A binder for this MORN repeat protein from Pseudomonadota faces a mixed chemical problem. The target's strands expose aromatic and aliphatic side chains among charged ones, so the binder must cover greasy patches without stranding a charge.

Target: MKQNGIITNSETTTYYKNGKIHREDGPAIEWINGNKHWLLSDRLHRTDGPAIDLVETELGTVKKWSINGKYHREDGPAVEFGNGYKEWWIDGEQITEEEFNQIQESKQA

Starting minibinder, 89 residues: MRRFRDRPYSRSELVRRYREVKAELRALLREGGELASIKERLEELSYLLERIAESDDEAYREIIIEDDIADPEILLRAAEAAAAARRRR

This is the structural model for those sequences.
Amino acid sequence: MKQNGIITNSETTTYYKNGKIHREDGPAIEWINGNKHWLLSDRLHRTDGPAIDLVETELGTVKKWSINGKYHREDGPAVEFGNGYKEWWIDGEQITEEEFNQIQESKQA
Amino acid sequence: MRRFRDRPYSRSELVRRYREVKAELRALLREGGELASIKERLEELSYLLERIAESDDEAYREIIIEDDIADPEILLRAAEAAAAARRRR
């Protein structure tokens, strides 16, 4: 297992640090088709956008927000499919849209 | 498909079956296959992921890293929603 480095094959480019998938300034895995995963130390993680960004799947685009390996997003749905399907997650726990909206309203009160 | 055996599945058997089922699922999704068939494959993927996570952290990370579709349970809910929307149109 490589300690640090970049491994590229015909389909992906993957960034490693200390033997783990890791990149701080961009996606740690880039597929040739444009799919991207952001990870720190083998955990899906991104603070300024989706940590999973799939440009084309059998169900359209897929975007998922994750912090330290747990689905999480405070300003919108943490899971978005290109066909309009959405899920809301806080700290790895799925909640309903209604529960999410109530949390946002209490922050304004 | 066999989920129970006289002996535990090995790591390589679990990973191989996971990839086989995922390929079958991708074909079903591409073709617009029956929701019941999609659900069956997604349930099997969830079972296999749990077994892999219990047995081998490195294999689990490899599968999560290579998974360009989504968590099986999330994908099932998305497929169910898409099917429901088609019935209303």

Every structure and outcome here is a prediction, unsupported by affinity measurements. Initially, binder helix 1 meets target Glu58, helix 3 meets Ile21, Ile29 and Asp42, and helix 4 covers Tyr71, Phe81 and Tyr85. Each round is compared with the working design, the best so far. Swaps always alter the binder.

## Round 1

Problem: Rate p.Asp68Ile + p.Ile74Val + p.Ala79Val: predicted to help, hurt, or be neutral?

Solution: Predicted to hurt badly. No reliable pose emerges. Shortening Ile74 in helix 4 may loosen its fit against target Tyr71, Phe81 and Trp89, but the cause is unresolved.

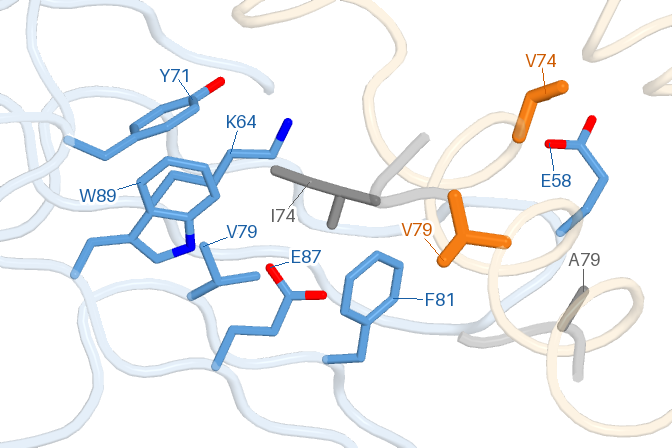
Swaps p.Ile74Val + p.Ala79Val overlaid on the earlier pose near target Tyr71 and Phe81, with old side chains gray, new ones orange and target residues blue. In every panel, a dashed line is a polar contact in that particular model; the discussion ignores those that don't recur across predictions.

## Round 2

Problem: Would p.Glu58Asp + p.Ile74Val + p.Ala79Val be considered affinity-maturing?

Solution: Yes, predicted affinity matures, and all three carry forward. Val74 keeps only target Phe81, while binder Ala70 gains that ring and Ile65 gains target His37 and Leu39. Binder Asp58 and Val79 make no lasting contact. Both valines appeared in round 1, so their context evidently matters.

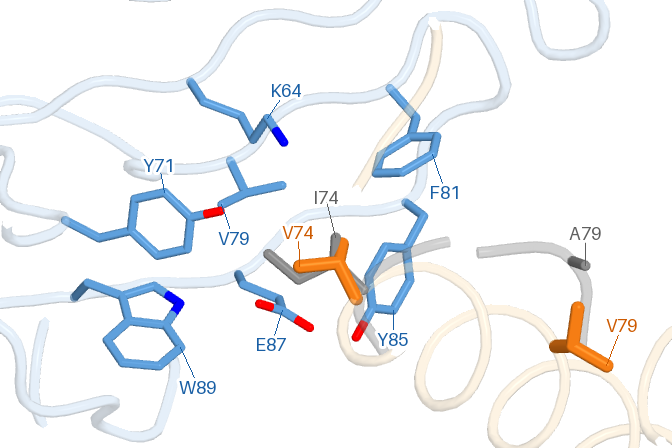
Swaps p.Ile74Val + p.Ala79Val near target Tyr71, Phe81 and Trp89.

## Round 3

Problem: True or false: p.Tyr60Trp + p.Leu75Asp + p.Ala82Gln would boost affinity.

Solution: False; predicted affinity falls. In helix 4, Leu75 covered target Leu59 and Phe81; aspartate loses Phe81 and pairs with Lys64. That salt bridge and Trp60's new contact with target Asp42 apparently cannot repay the lost packing.

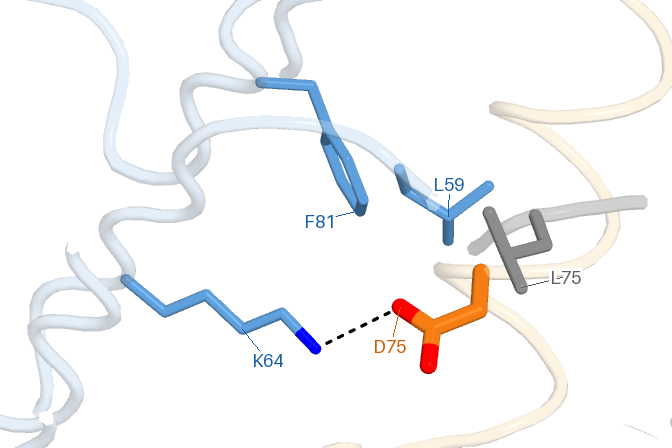
Swap p.Leu75Asp beside target Leu59, Lys64 and Phe81.

## Round 4

Problem: Does p.Ile65Ala + p.Asp67Ser + p.Asp68Ile + p.Ala70Thr weaken or strengthen the grip?

Solution: It strengthens the predicted grip, and all four are kept. In the loop, Asp68 only grazed the target; isoleucine lies against Trp31, Leu54 and Thr57, plausibly a better match for this greasy patch. Thr70 trades target Phe81 for Ile52. Positions 65 and 67 surrender contacts, while binder Arg61 gains target Tyr16, Gly19 and Lys20. Credit remains shared.

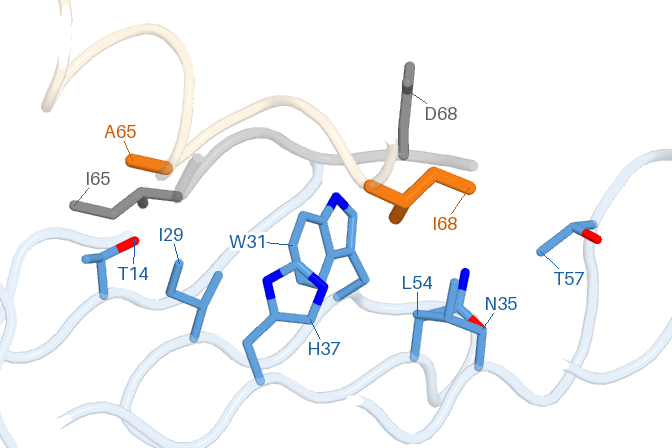
Swaps p.Ile65Ala + p.Asp68Ile near target Ile29, Trp31 and Leu54, with the old binder overlaid on the new pose.

## Round 5

Problem: Rate p.Arg7Ala + p.Lys39Arg + p.Ala82Gln: predicted to help, hurt, or be neutral?

Solution: Predicted to help, so all three stay. Ala82 in helix 4 only brushed target Asn83; glutamine's longer amide hydrogen-bonds to it. Positions 7 and 39 make no sustained contact, suggesting, without proving, that this bond contributes.

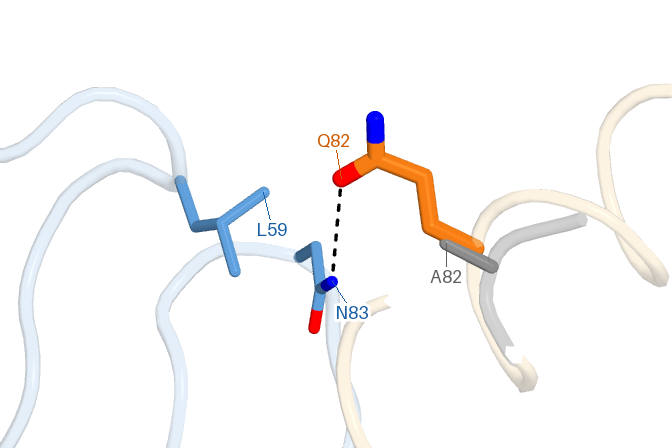
Swap p.Ala82Gln near target Leu59 and Asn83.

## Round 6

Problem: Would p.Leu29Ala + p.Arg77Asp + p.Ala78Glu count as affinity-maturing?

Solution: No, predicted affinity erodes sharply, with no dependable pose. Helix 4's Arg77 paired with target Glu87, and Ala78 nestled against Phe81 and Tyr85. Acids there could bring repulsion and buried charge.

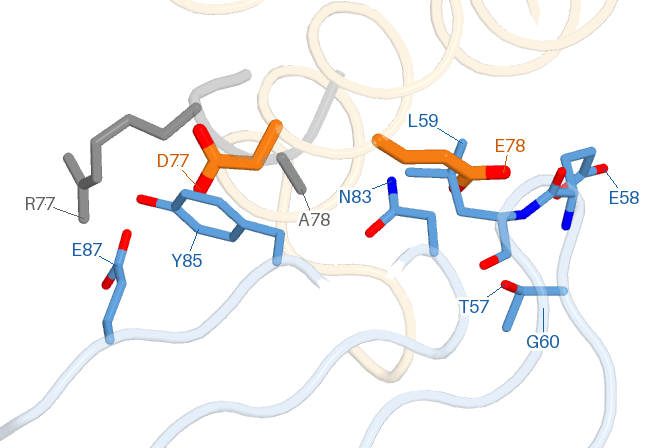
Swaps p.Arg77Asp + p.Ala78Glu overlaid on the earlier pose near target Tyr85 and Glu87.

## Round 7

Problem: True or false: p.Ser46Ala + p.Tyr60Trp + p.Leu75Asp would boost affinity.

Solution: False; predicted affinity plunges, and the pose is uncertain. Only Leu75 had steady contact, with target Leu59, a poor neighbour for a carboxylate.

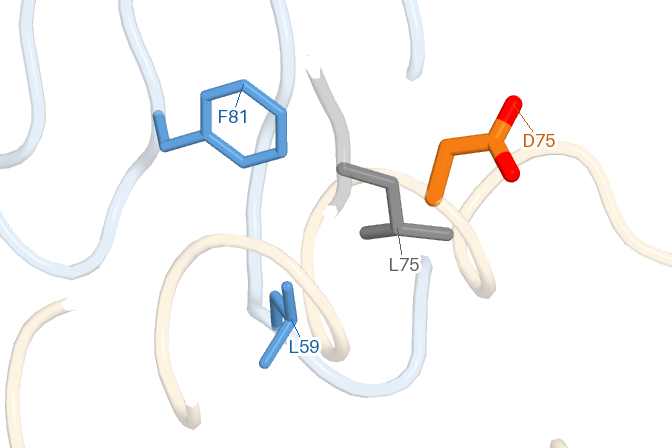
Swap p.Leu75Asp overlaid on the earlier pose beside target Leu59 and Phe81.

## Round 8

Problem: Does p.Ala65Val + p.Ile68Asp + p.Gln82Ala weaken or strengthen the grip?

Solution: It weakens the predicted grip. Asp68 hydrogen-bonds to target Asn35 but abandons Trp31, and Ala82 cannot bond to Asn83. Val65 reaches target Ile21 while binder Arg61 loses packing, perhaps because helix 3 shifts.

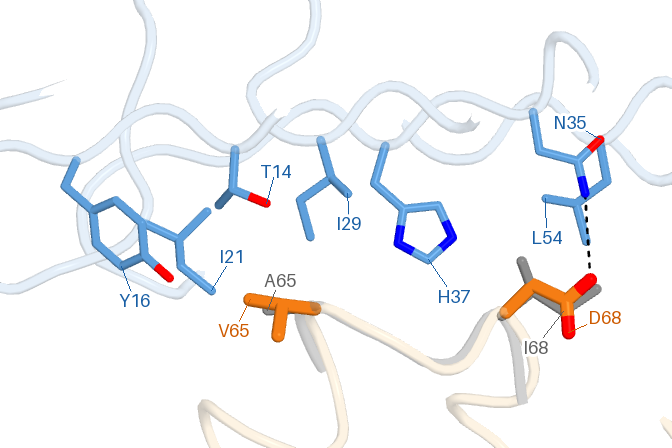
Swaps p.Ile68Asp + p.Ala65Val near target Ile21, Asn35 and Leu54.

## Round 9

Problem: Rate p.Arg26Lys + p.Asp58Ile + p.Arg61Tyr + p.Val74Arg: predicted to help, hurt, or be neutral?

Solution: Predicted to hurt greatly, leaving no credible pose. Tyrosine cannot reproduce Arg61's salt bridge from helix 3 to target Asp42, and Arg74 brings charge where valine met aromatic rings.

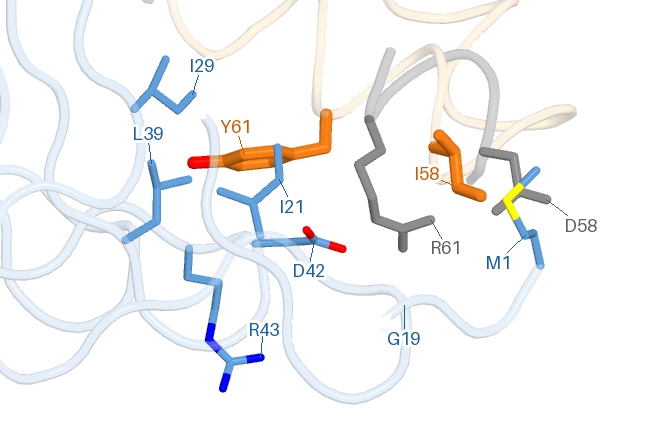
Swaps p.Arg61Tyr + p.Asp58Ile overlaid on the earlier pose near target Gly19, Ile21 and Asp42.

## Round 10

Problem: Would p.Ser67Tyr + p.Ile68Trp + p.Gln82Tyr qualify as affinity-maturing?

Solution: No, predicted affinity erodes steeply. Both new loop rings hydrogen-bond to target Glu58, but position 68 leaves Trp31 and Tyr82 loses the Asn83 bond. Added bulk seems no substitute for fit.

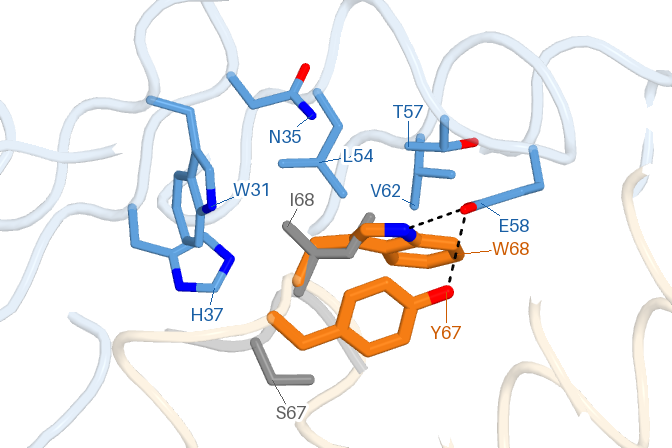
Swaps p.Ile68Trp + p.Ser67Tyr near target Trp31, Leu54 and Glu58.

## Round 11

Problem: True or false: p.Ile68Thr + p.Leu75His + p.Gln82Ala would boost affinity.

Solution: False; predicted affinity drops heavily, without a trustworthy pose. Polar groups replace hydrocarbon that covered target Trp31, Leu54 and Leu59, probably weakening two patches together.

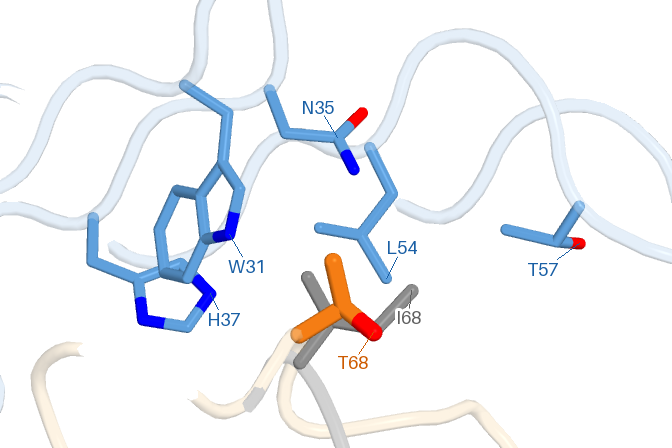
Swap p.Ile68Thr beside target Trp31 and Leu54.

## Round 12

Problem: Does p.Leu29Phe + p.Arg61Gly + p.Asp71Glu + p.Gln82Ile weaken or strengthen the grip?

Solution: It greatly weakens the predicted grip, and no pose is convincing. Glycine removes the side chain spanning target Tyr16 to Asp42, and isoleucine lacks an amide for target Asn83. Either could matter.

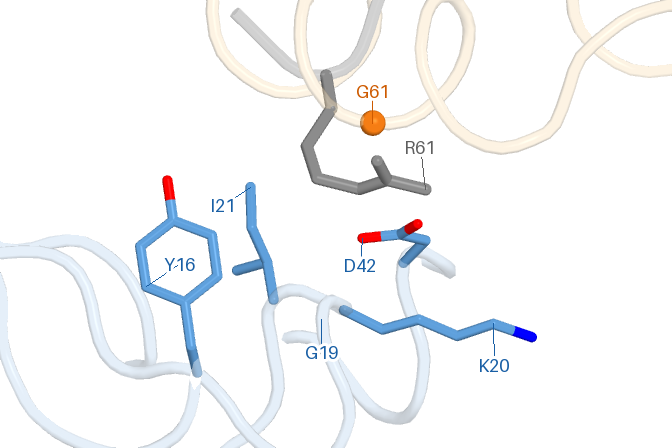
Swap p.Arg61Gly near target Tyr16, Gly19 and Asp42.

## Round 13

Problem: Rate p.Arg61Tyr + p.Asp71Asn + p.Leu75Val: predicted to help, hurt, or be neutral?

Solution: Predicted to hurt severely. Tyr61 retains only packing against target Asp42. In the loop, Asn71 loses aspartate's hydrogen bond to target Tyr71, and the shorter Val75 scarcely reaches Leu59. Even conservative swaps can shed contacts.

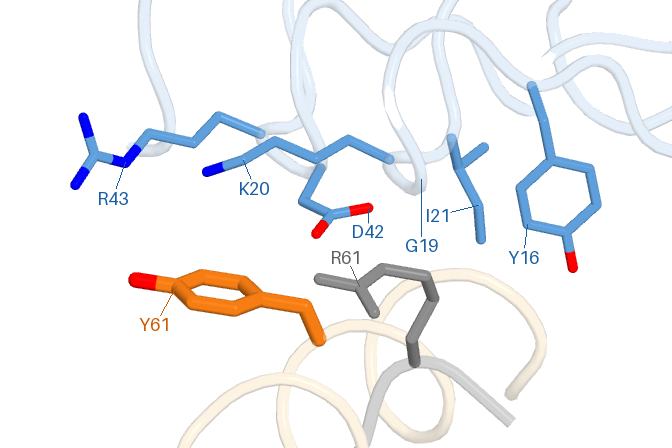
Swap p.Arg61Tyr near target Tyr16, Ile21 and Asp42.

## Round 14

Problem: Would p.Arg26Ser + p.Val74Lys + p.Leu75Asp be considered affinity-maturing?

Solution: No, predicted affinity erodes drastically, with no settled pose. Serine forfeits helix 1's Arg26 salt bridge to target Glu58, while two charges replace helix 4's nonpolar contacts, probably at a desolvation cost.

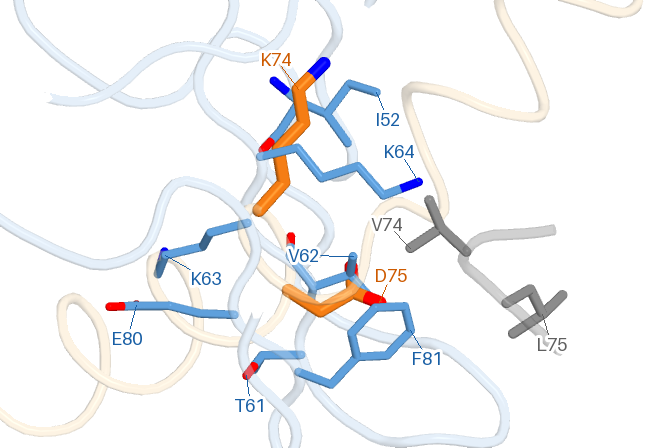
Swaps p.Val74Lys + p.Leu75Asp overlaid on the earlier pose near target Lys64 and Phe81.

## Round 15

Problem: True or false: p.Asp58Glu + p.Ala65Phe + p.Arg77Lys would boost affinity.

Solution: False; predicted affinity falls far. Phe65 covers target Ile21, Ile29 and Leu39, but binder Arg61 loses Gly19 and Lys20, suggesting the ring displaces it. Lys77 keeps target Tyr85 yet misses the Glu87 salt bridge.

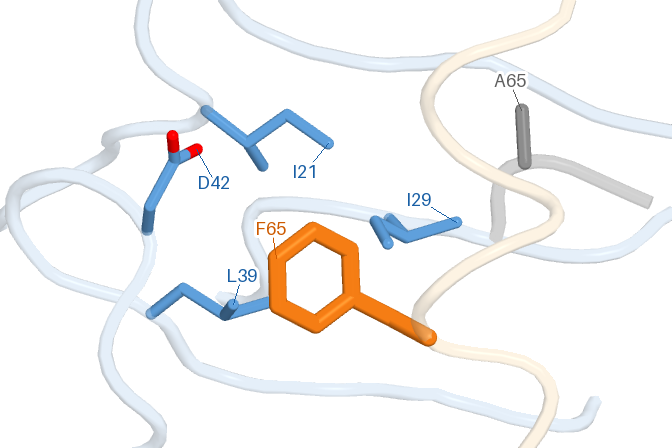
Swap p.Ala65Phe near target Ile21, Ile29 and Leu39, with the old binder overlaid on the new pose.

## Round 16

Problem: Does p.Asp71Phe + p.Val74Met + p.Leu75His weaken or strengthen the grip?

Solution: It weakens the predicted grip markedly, and the pose is unresolved. Phenylalanine cannot keep the hydrogen bond to target Tyr71, methionine may crowd Phe81, and histidine offers Leu59 a more polar partner.

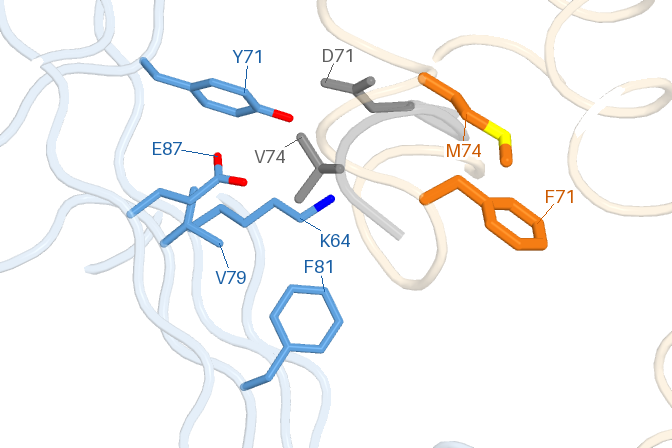
Swaps p.Val74Met + p.Asp71Phe overlaid on the earlier pose near target Tyr71 and Phe81.

## Round 17

Problem: Rate p.Asp58Glu + p.Arg61Glu + p.Asp71Glu: predicted to help, hurt, or be neutral?

Solution: Predicted to hurt substantially. Binder Glu71 preserves the bond to target Tyr71, but Glu61 merely skims Tyr16, plausibly repelled by Asp42. Binder Ile68 also loses target Trp31.

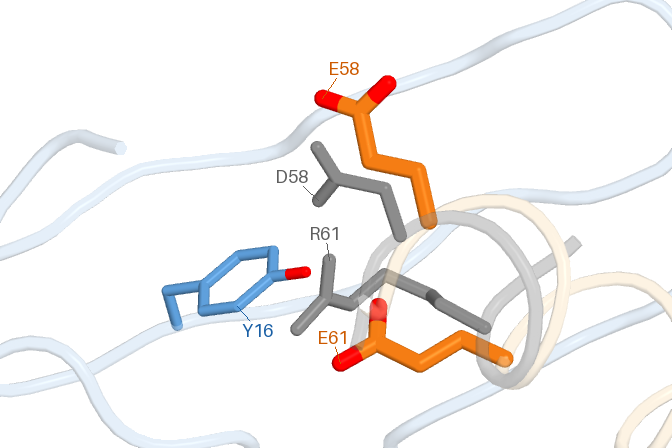
Swaps p.Arg61Glu + p.Asp58Glu near target Tyr16, with the old binder overlaid on the new pose.

## The resulting design

The overall best comes from round 5 and includes the swaps of rounds 2 and 4. It is predicted to bind far better than the start, with a confidently modelled interface.

Final sequence: MRRFRDAPYSRSELVRRYREVKAELRALLREGGELASIRERLEELSYLLERIAESDDDAYREIIAESIITDPEVLLRAVEAQAAARRRR

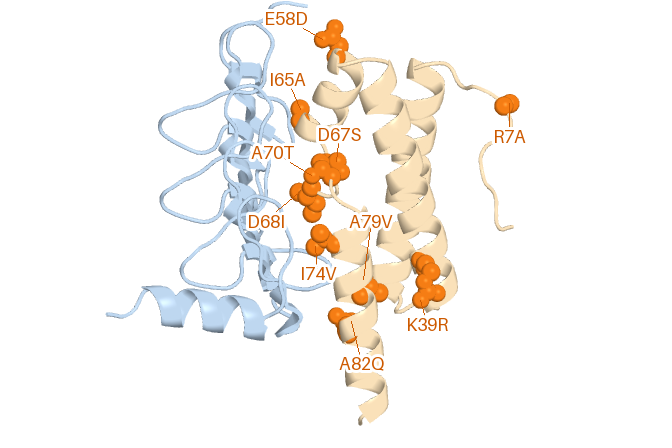
The final complex, with the target pale blue, the binder pale orange and side chains differing from the start as orange spheres.

## What this target wants

The predictions favor arginine at binder position 61, reaching target Asp42 and the Gly19 backbone, with a small neighbour at 65. They favor modest aliphatic side chains on the greasy patches: Ile68 against target Trp31 and Leu54, Val74 against Tyr71 and Phe81, Leu75 against Leu59, and Ala78 against Phe81 and Tyr85.

Polar partners complete the interface: binder Arg26 and Arg30 with target Glu58, Arg77 with Glu87, Asp71 with Tyr71, and Gln82 with Asn83.

The predictions argue against replacing Arg61, enlarging 65, putting charge at 74, 75 or 78, and making 68 polar or bulky. Since every swap came with others, these preferences are inferences from combinations.